Fitting a nanobody to the helices of Avd

A helical surface that mixes oily, aromatic and charged side chains poses an awkward problem: a binder must cover the nonpolar parts without stranding charges away from water. Avd, a diversity-generating retroelement protein from Aliarcobacter, presents such a site, with leucines and tyrosines among histidines, acids and arginines.

The target sequence, possibly one domain of the protein: MENRYFLIEKKIKDLISYINIYSKHLPKHEKYVLGEKLRRLSYEILELAITVNKKVFKKTDLTQLNIKHEILRQLVEVSYDLGYVDKVQRYHHLSLLIDELGKMIGSWIKKLPKSGEN

The starting nanobody: QVQLQESGGGLVQAGGSLRLSCAVSGSISSFDYMGWYRQAPGKQREFVASINKYGRTNYRDSVKGRFTISRDNAKNTVYLQMNSLKPEDTAVYYCNAVKLDFSNLDDSYDYWGQGTQVTVSS

The predicted pose of the binder on its target:
């Protein structure tokens, strides 16, 4: 059963693709700072998802995946709050992809054994 | 064809409240986002509020704490509750529904209502 993982992997790859589009439309100075940070976070999220899928004991890496996802959400919100987005639809699209991934991560966390497991 | 119909606009004194409604002729759940924009005379249309299909809301800073967007999937209706209204909120308010096109990541299908006038007197 890799079906949940395949869906999560696809969603993360969609997110990576859209972050590249989103970053192209940031102000010139932020393309090398915020844009680079967003892209790096999205790659780290993919790496963590792969790690969680391959490991027997998933809790630590799944917690890190959840943390990186929240950091990504907050930085995307900052980009919008600072007025870097000239087309609000790009922010809404990226925010939706982040929300979809968040639901999938949350479901993954709920399926872990709750007691005594590392 | 999808149609959006706004209602609930009108004249209100400053400090008052209005509730805008946007009825959707199709299923509201088929859209990724619903939202409200407004346009005052001589100004560009501006974003007011949005709600995505997972319930996440977003607001223009000048309306945060005063306006609340919500939706009722059973009634296929999106609402904008506007409290503590100010004269600068005077505008035509437009309902918007958006379906994102994941086959073309920089594109979407946007649907708009006809608009409803909100006038806030001092």
């Amino acid at each position: 059963m890799e079906n949940r993982y395949f869906l999560i992997e696809k969603k993360i790859k969609d997110l990576i693709s859209y972050i590249n589009i989103y970053s192209k439309h940031l102000p010139k100075h932020e393309k090398y700072v915020l844009g680079e940070k967003l892209r790096r976070l999205s790659y780290e999220i993919l790496e963590l998802a792969i790690t969680v899928n391959k490991k027997v004991f998933k809790k630590t890496d799944l917690t890190q995946l959840n943390i990186k996802h929240e950091i990504l959400r907050q930085l995307v919100e900052v980009s919008y709050d600072l007025g870097y987005v000239d087309k609000v639809q790009r922010y809404h699209h990226l925010s939706l992809l982040i929300d979809e991934l968040g639901k999938m991560i949350g479901s993954w966390i709920k399926k872990l054994p709750k007691s005594g497991e590392n | 064809q999808v149609q959006l119909q706004e209602s609930g606009g009108g004249l209100v004194q400053a400090g008052g409240s209005l509730r805008l409604s946007c009825a959707v002729s199709g299923s509201i759940s088929s859209f990724d986002y619903m939202g409200w924009y407004r346009q005052a005379p001589g100004k560009q249309r501006e974003f007011v509020a949005s709600i995505n299909k997972y319930g996440r809301t977003n607001y223009r800073d000048s309306v945060k704490g005063r306006f609340t967007i919500s939706r009722d999937n059973a009634k296929n209706t999106v609402y904008l509750q506007m409290n503590s209204l100010k004269p600068e909120d005077t505008a035509v308010y437009y309902c918007n529904a958006v379906k994102l096109d994941f086959s073309n990541l920089d594109d979407s299908y946007d649907y708009w209502g006809q608009g409803t006038q909100v006038t806030v007197s001092s």

Every structure here is computed, and every reported effect rests on a model's assessment of the interface, not on measurement. Numbering runs sequentially along each chain, without an antibody scheme. Each candidate makes substitutions in the incumbent, the best nanobody so far.

The first candidate is N52K+N58D+D106L. In CDR2, N52 hydrogen-bonds to Avd's D99, while N58 grazes the surface. In CDR3, D106 touches Avd's I21 and forms a salt bridge with its R90. As a variant of the starting design, this is predicted to be a far weaker binder. No reliable pose emerges, so the loss of polar pairings is only a possible cause.

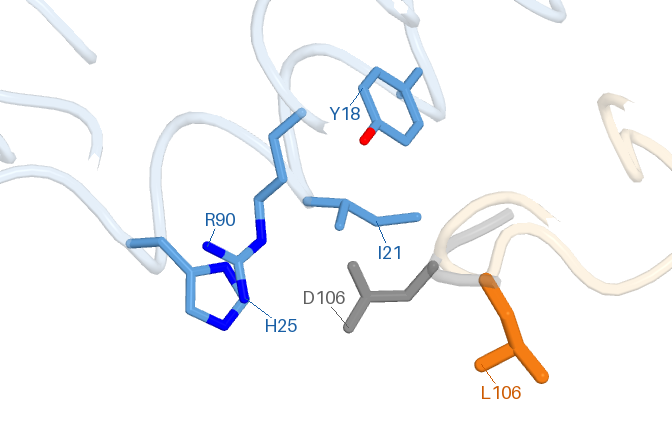
D106L beside Avd's Y18, I21 and R90, with the old side chain gray, the new one orange and target residues blue. Only one of the repeated predictions is pictured each time, with dashes for its possible hydrogen bonds; the text follows the consensus of the predictions, so the two can differ.

N58L+D107G changes N58, which skims Avd's Y80, Y91 and H92, and CDR3's D107, which has no steady partner. Next to the incumbent, this variant is predicted to bind better, and it takes over. L58 rests against both target tyrosines, and the backbone of binder Y59 bonds to Avd's Y80. Covering those rings plausibly helps, though the glycine may contribute too.

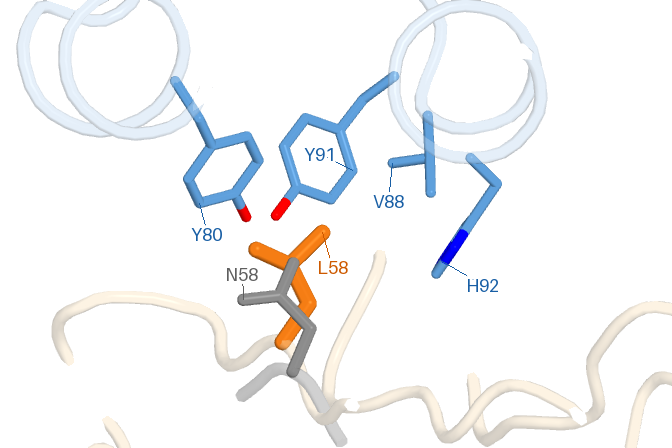
N58L beside Avd's Y80, Y91 and H92.

Y54H+L100W replaces a CDR2 tyrosine lying across Avd's L96, D99, E100 and K103, and a CDR3 leucine against its H93. Carrying both, the nanobody is expected to bind worse than the incumbent. W100 reaches more of the target, but H54 and binder F102 lose Avd's L96. Uncovering that leucine may outweigh the new contacts.

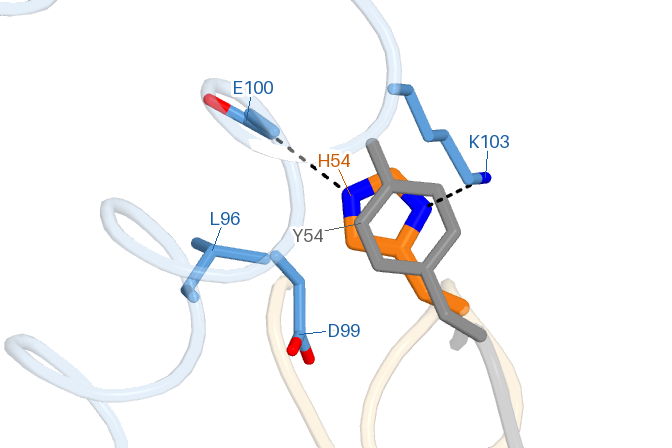
Y54H beside Avd's L96, D99, E100 and K103.

M34L+N52Q+L58T alters a CDR1 methionine outside the interface, the asparagine bonded to Avd's D99, and the leucine on its Y80 and Y91. The result is a stronger predicted binder and becomes the incumbent. Q52 keeps the hydrogen bond while settling against Avd's L96 and D99, T58 retains both tyrosines, and binder Y33 gains a bond to the target's H92 backbone. Glutamine's extra reach is a plausible contributor.

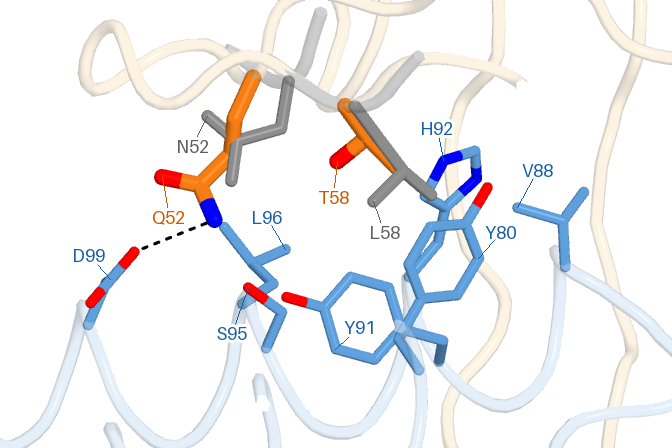
N52Q and L58T beside Avd's Y80, Y91, L96 and D99.

In Y33H+Y59H, the outgoing residues are CDR1's Y33, which leans on Avd's H92 and bonds to its backbone, and CDR2's Y59, whose backbone bonds to Avd's Y80. Next to the incumbent, modelled binding is far worse. H33 still touches the histidine, but both hydrogen bonds disappear, which may explain the drop.

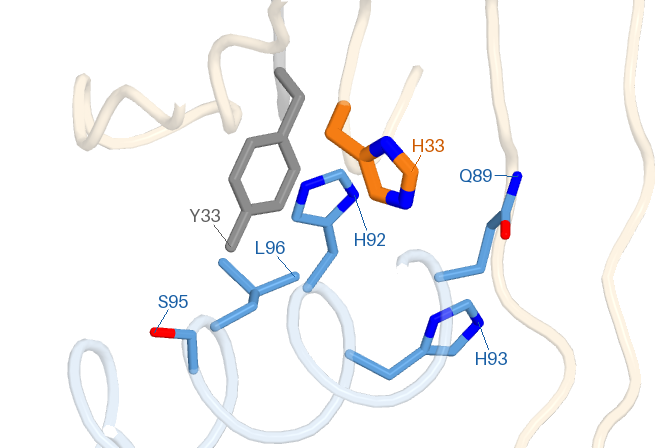
Y33H beside Avd's H92, H93 and L96.

I28L+Q52R+L105M changes a CDR1 residue without steady contacts, the glutamine on Avd's L96 and D99, and a CDR3 leucine on its Y18 and I21. Carrying these, the nanobody is predicted to bind far worse. M105 keeps its neighbors and adds backbone hydrogen bonds, but R52 moves to Avd's S95 instead of pairing with the aspartate. Arginine may be too long here, despite its complementary charge.

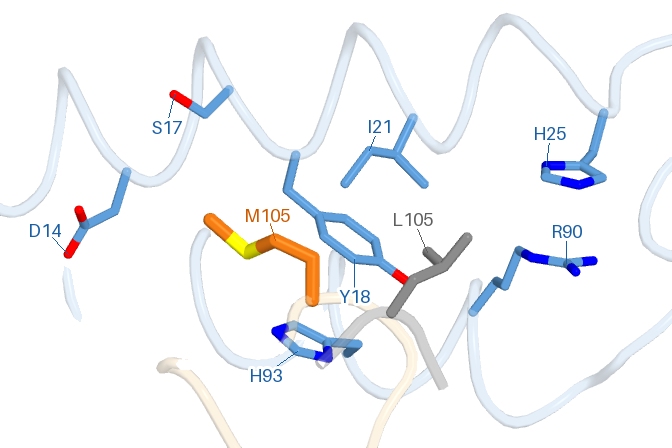
L105M beside Avd's Y18, I21 and H93.

Next comes T58S+F102K+G107R. T58 sits on Avd's Y80 and Y91, CDR3's F102 covers the target's H93, L96 and L97, and the G107 backbone bonds to that same histidine. This candidate is modelled as a much weaker binder than the incumbent. None of the new residues makes firm contact. Lost nonpolar packing is a likely cost, and arginine may disfavor a loop shape that glycine allows.

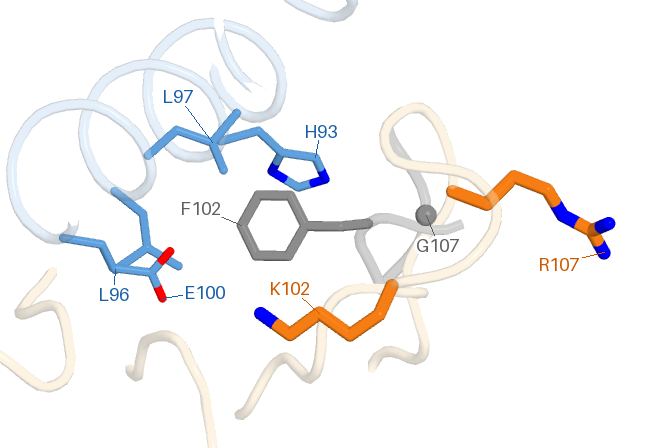
F102K and G107R beside Avd's H93, L96, L97 and E100.

T57L+V98A+L105M combines two positions lacking steady contacts, in CDR2 and CDR3, with the leucine on Avd's Y18 and I21. Next to the incumbent, the variant is computed to bind better, and all three substitutions carry forward. M105 touches Avd's I21 and bonds through its backbone to Avd's Y18, while binder R56 gains a hydrogen bond to the target's Y91. The other two changes may adjust the loops, so credit cannot be assigned.

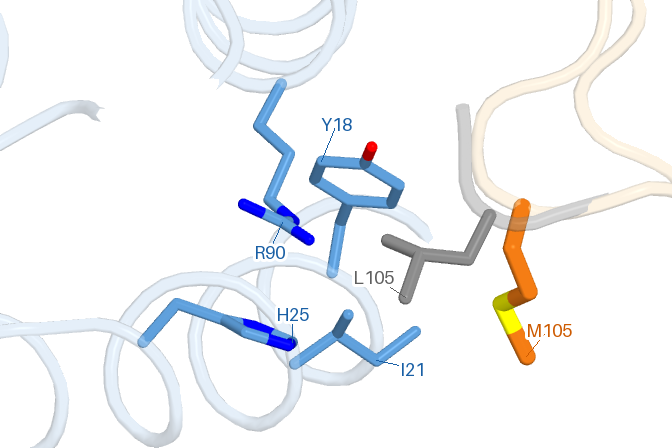
L105M beside Avd's Y18, I21 and R90.

R56T+T58M+D106M replaces CDR2's R56, salt-bridged to Avd's E77 and D99, the threonine on the tyrosine pair, and D106, which engages Avd's R90 and Y18. With these changes, predicted binding falls far below the incumbent's. The model finds no convincing placement, perhaps because two loops lose their charge pairings at once.

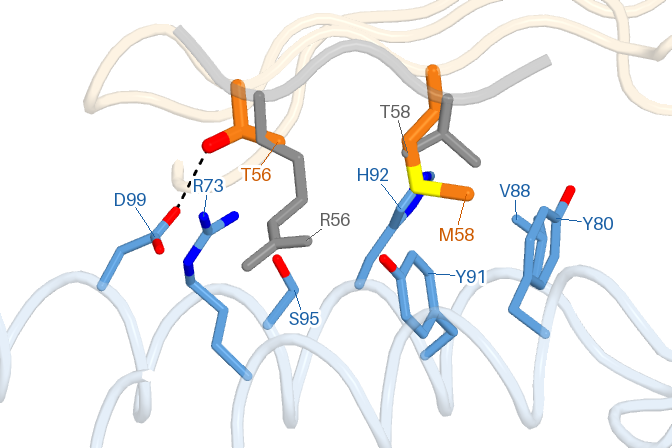
R56T and T58M beside Avd's Y80, Y91 and D99.

Y33L+R56N+L100H exchanges the tyrosine on Avd's H92, the arginine bridging its acids, and the leucine on its H93 and L96. As a variant of the incumbent, it is expected to be a far weaker binder. L33 and H100 preserve packing, but L33 has no hydroxyl to bond with, N56 hardly reaches the target, and binder Q52 lets go of Avd's D99. Abandoning the acids probably contributes.

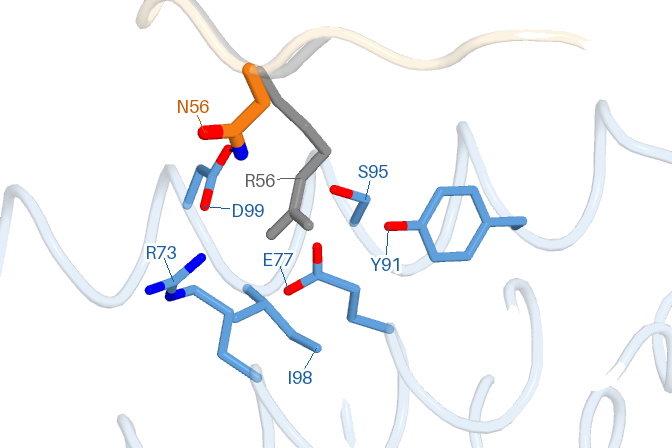
R56N beside Avd's E77, Y91 and D99.

Y33F+D101L removes the hydroxyl from the tyrosine bonded to Avd's H92 backbone and replaces a CDR3 aspartate that brushes the target's H93. This variant and the incumbent are predicted to bind about equally well, so the incumbent stays. F33 lies against Avd's H92 and L96, and the L101 backbone bonds to Avd's H93. The hydroxyl seems dispensable when the ring remains, unless the second substitution compensates.

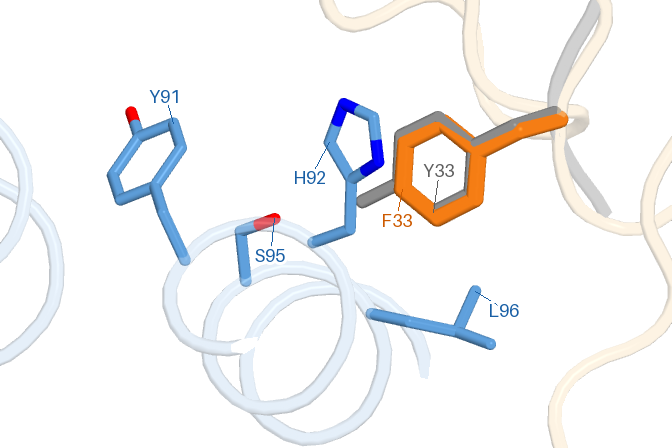
Y33F beside Avd's H92 and L96.

L57T+T58N+G107S involves L57, which has no steady partner, T58 on Avd's Y80 and Y91, and the glycine bonded to its H93. Carrying these, the nanobody binds far worse in the model. N58 trades packing for a hydrogen bond to Avd's Y91, and S107 loses the backbone bond. The tyrosine pair may prefer some nonpolar surface, though either other change could also matter.

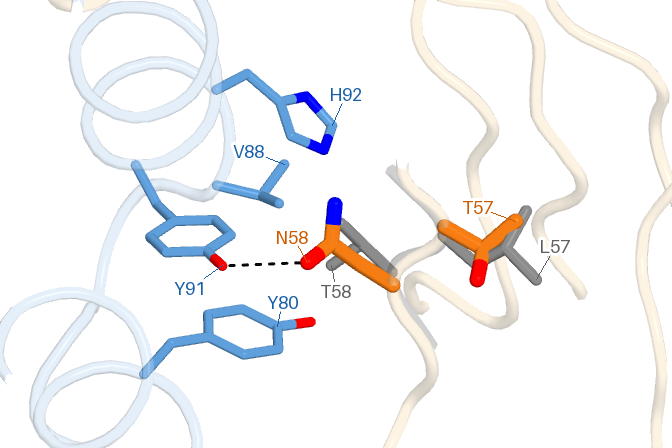
T58N and L57T beside Avd's Y80, V88 and Y91.

T58D+L100F+G107R revisits that threonine and glycine, along with the leucine on Avd's H93 and L96. It is a far weaker predicted binder than the incumbent. There is no dependable pose to inspect, but burying an acid against aromatic rings and giving up glycine's flexibility could both be costly.

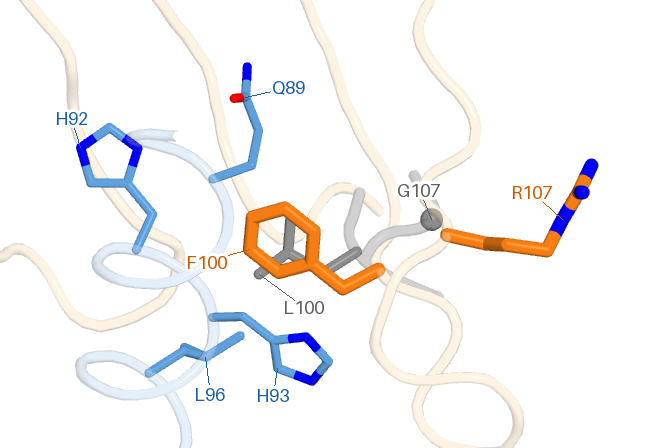
L100F and G107R beside Avd's H92, H93 and L96.

Y33F+S50L+D106T changes Y33 and CDR2's S50, both hydrogen-bonded to Avd's H92, and the aspartate paired with its R90. Next to the incumbent, this variant is expected to bind far worse. F33 and L50 touch the histidine without bonding to it, the salt bridge goes, and binder M105 and G107 lose their backbone bonds. Since Y33F is tolerated alongside D101L, suspicion falls on the other two substitutions.

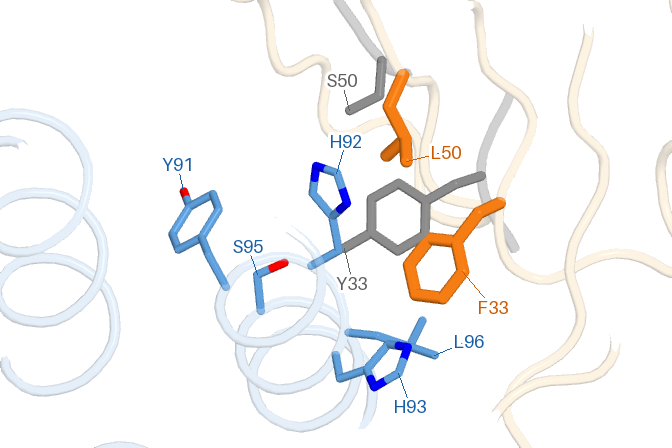
Y33F and S50L beside Avd's H92, H93 and L96.

T58L+L100Q+F102W alters the threonine on the tyrosine pair and two CDR3 residues that together cover Avd's H93, L96 and L97. With them, the nanobody is computed to bind far worse than the incumbent. L58 broadens its contacts, but Q100 leaves Avd's L96 and W102 leaves Avd's H93. Leucine at binder position 58 features in an earlier improvement, making disturbed CDR3 packing the likelier cause.

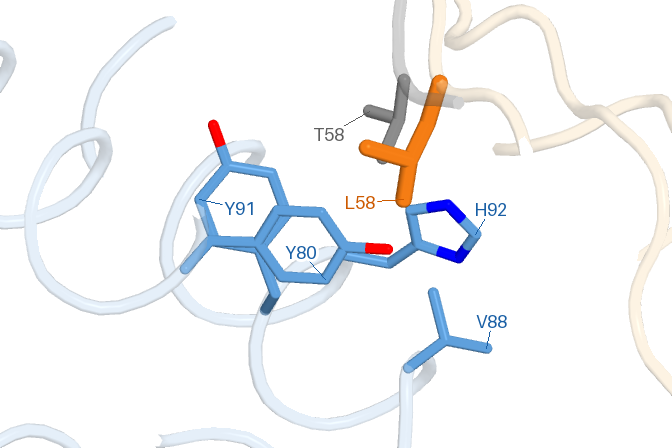
T58L beside Avd's Y80, V88, Y91 and H92.

D32L+Y54Q+D106S replaces CDR1's D32, resting on Avd's L96, the tyrosine stretching from that leucine to Avd's K103, and the aspartate holding its Y18 and R90. The candidate is predicted to be a much weaker binder. No trustworthy pose results, though losing a broad ring and a salt bridge together offers a reasonable guess at why.

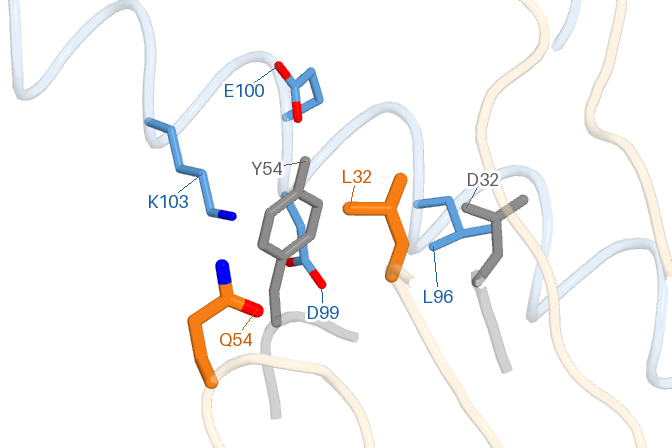
Y54Q and D32L beside Avd's L96, D99, E100 and K103.

Y33P+Y59N+L100F changes the tyrosines bonded to Avd's H92 and Y80, and the leucine on its H93 and L96. Next to the incumbent, the variant is modelled to bind worse. N59 keeps the backbone bond and P33 still touches Avd's H92, but F100, along with binder D32 and Q52, no longer covers Avd's L96. Exposing that leucine again looks costly.

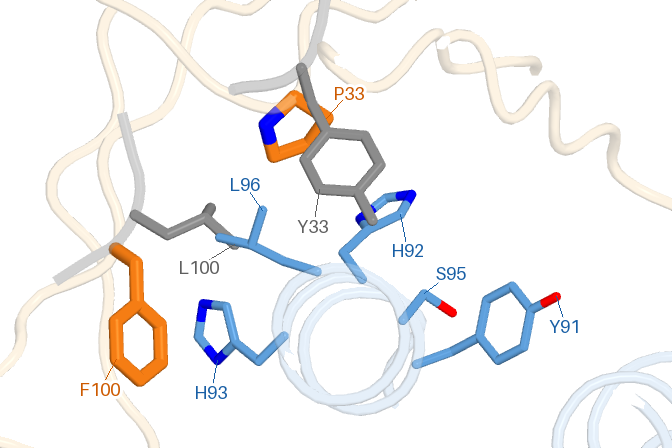
Y33P and L100F beside Avd's H92, H93 and L96.

The best design overall therefore carries M34L+N52Q+T57L+N58T+V98A+L105M+D107G. It has a confidently modelled interface and is predicted to bind far better than the start.

Its sequence: QVQLQESGGGLVQAGGSLRLSCAVSGSISSFDYLGWYRQAPGKQREFVASIQKYGRLTYRDSVKGRFTISRDNAKNTVYLQMNSLKPEDTAVYYCNAAKLDFSNMDGSYDYWGQGTQVTVSS

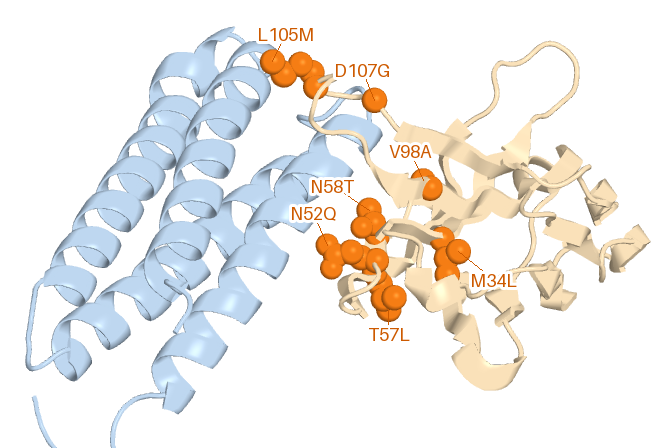
The final complex, with Avd pale blue, the nanobody pale orange and side chains that differ from the start as orange spheres.

The predictions favor a binder that covers Avd's H92, H93, L96 and L97 with well-fitted, largely nonpolar side chains. On the nanobody, that means tyrosine or perhaps phenylalanine at 33, tyrosine at 54, leucine at 100 and phenylalanine at 102. Threonine or leucine at 58 suits the target's Y80 and Y91.

Around that core, they favor polar partners with suitable reach: binder Q52 for Avd's D99, R56 for its E77 and D99, S50 for its H92, and D106 for its R90 and Y18. Glycine at binder position 107 appears to let the backbone meet Avd's H93.

Because the substitutions come in groups, these preferences remain inferences. The predictions argue against removing the salt bridges, placing long cations at binder position 52, putting serine, asparagine or aspartate at 58, or replacing G107. They also discourage bulkier or more polar residues at 100 and 102, particularly in combinations that uncover Avd's L96.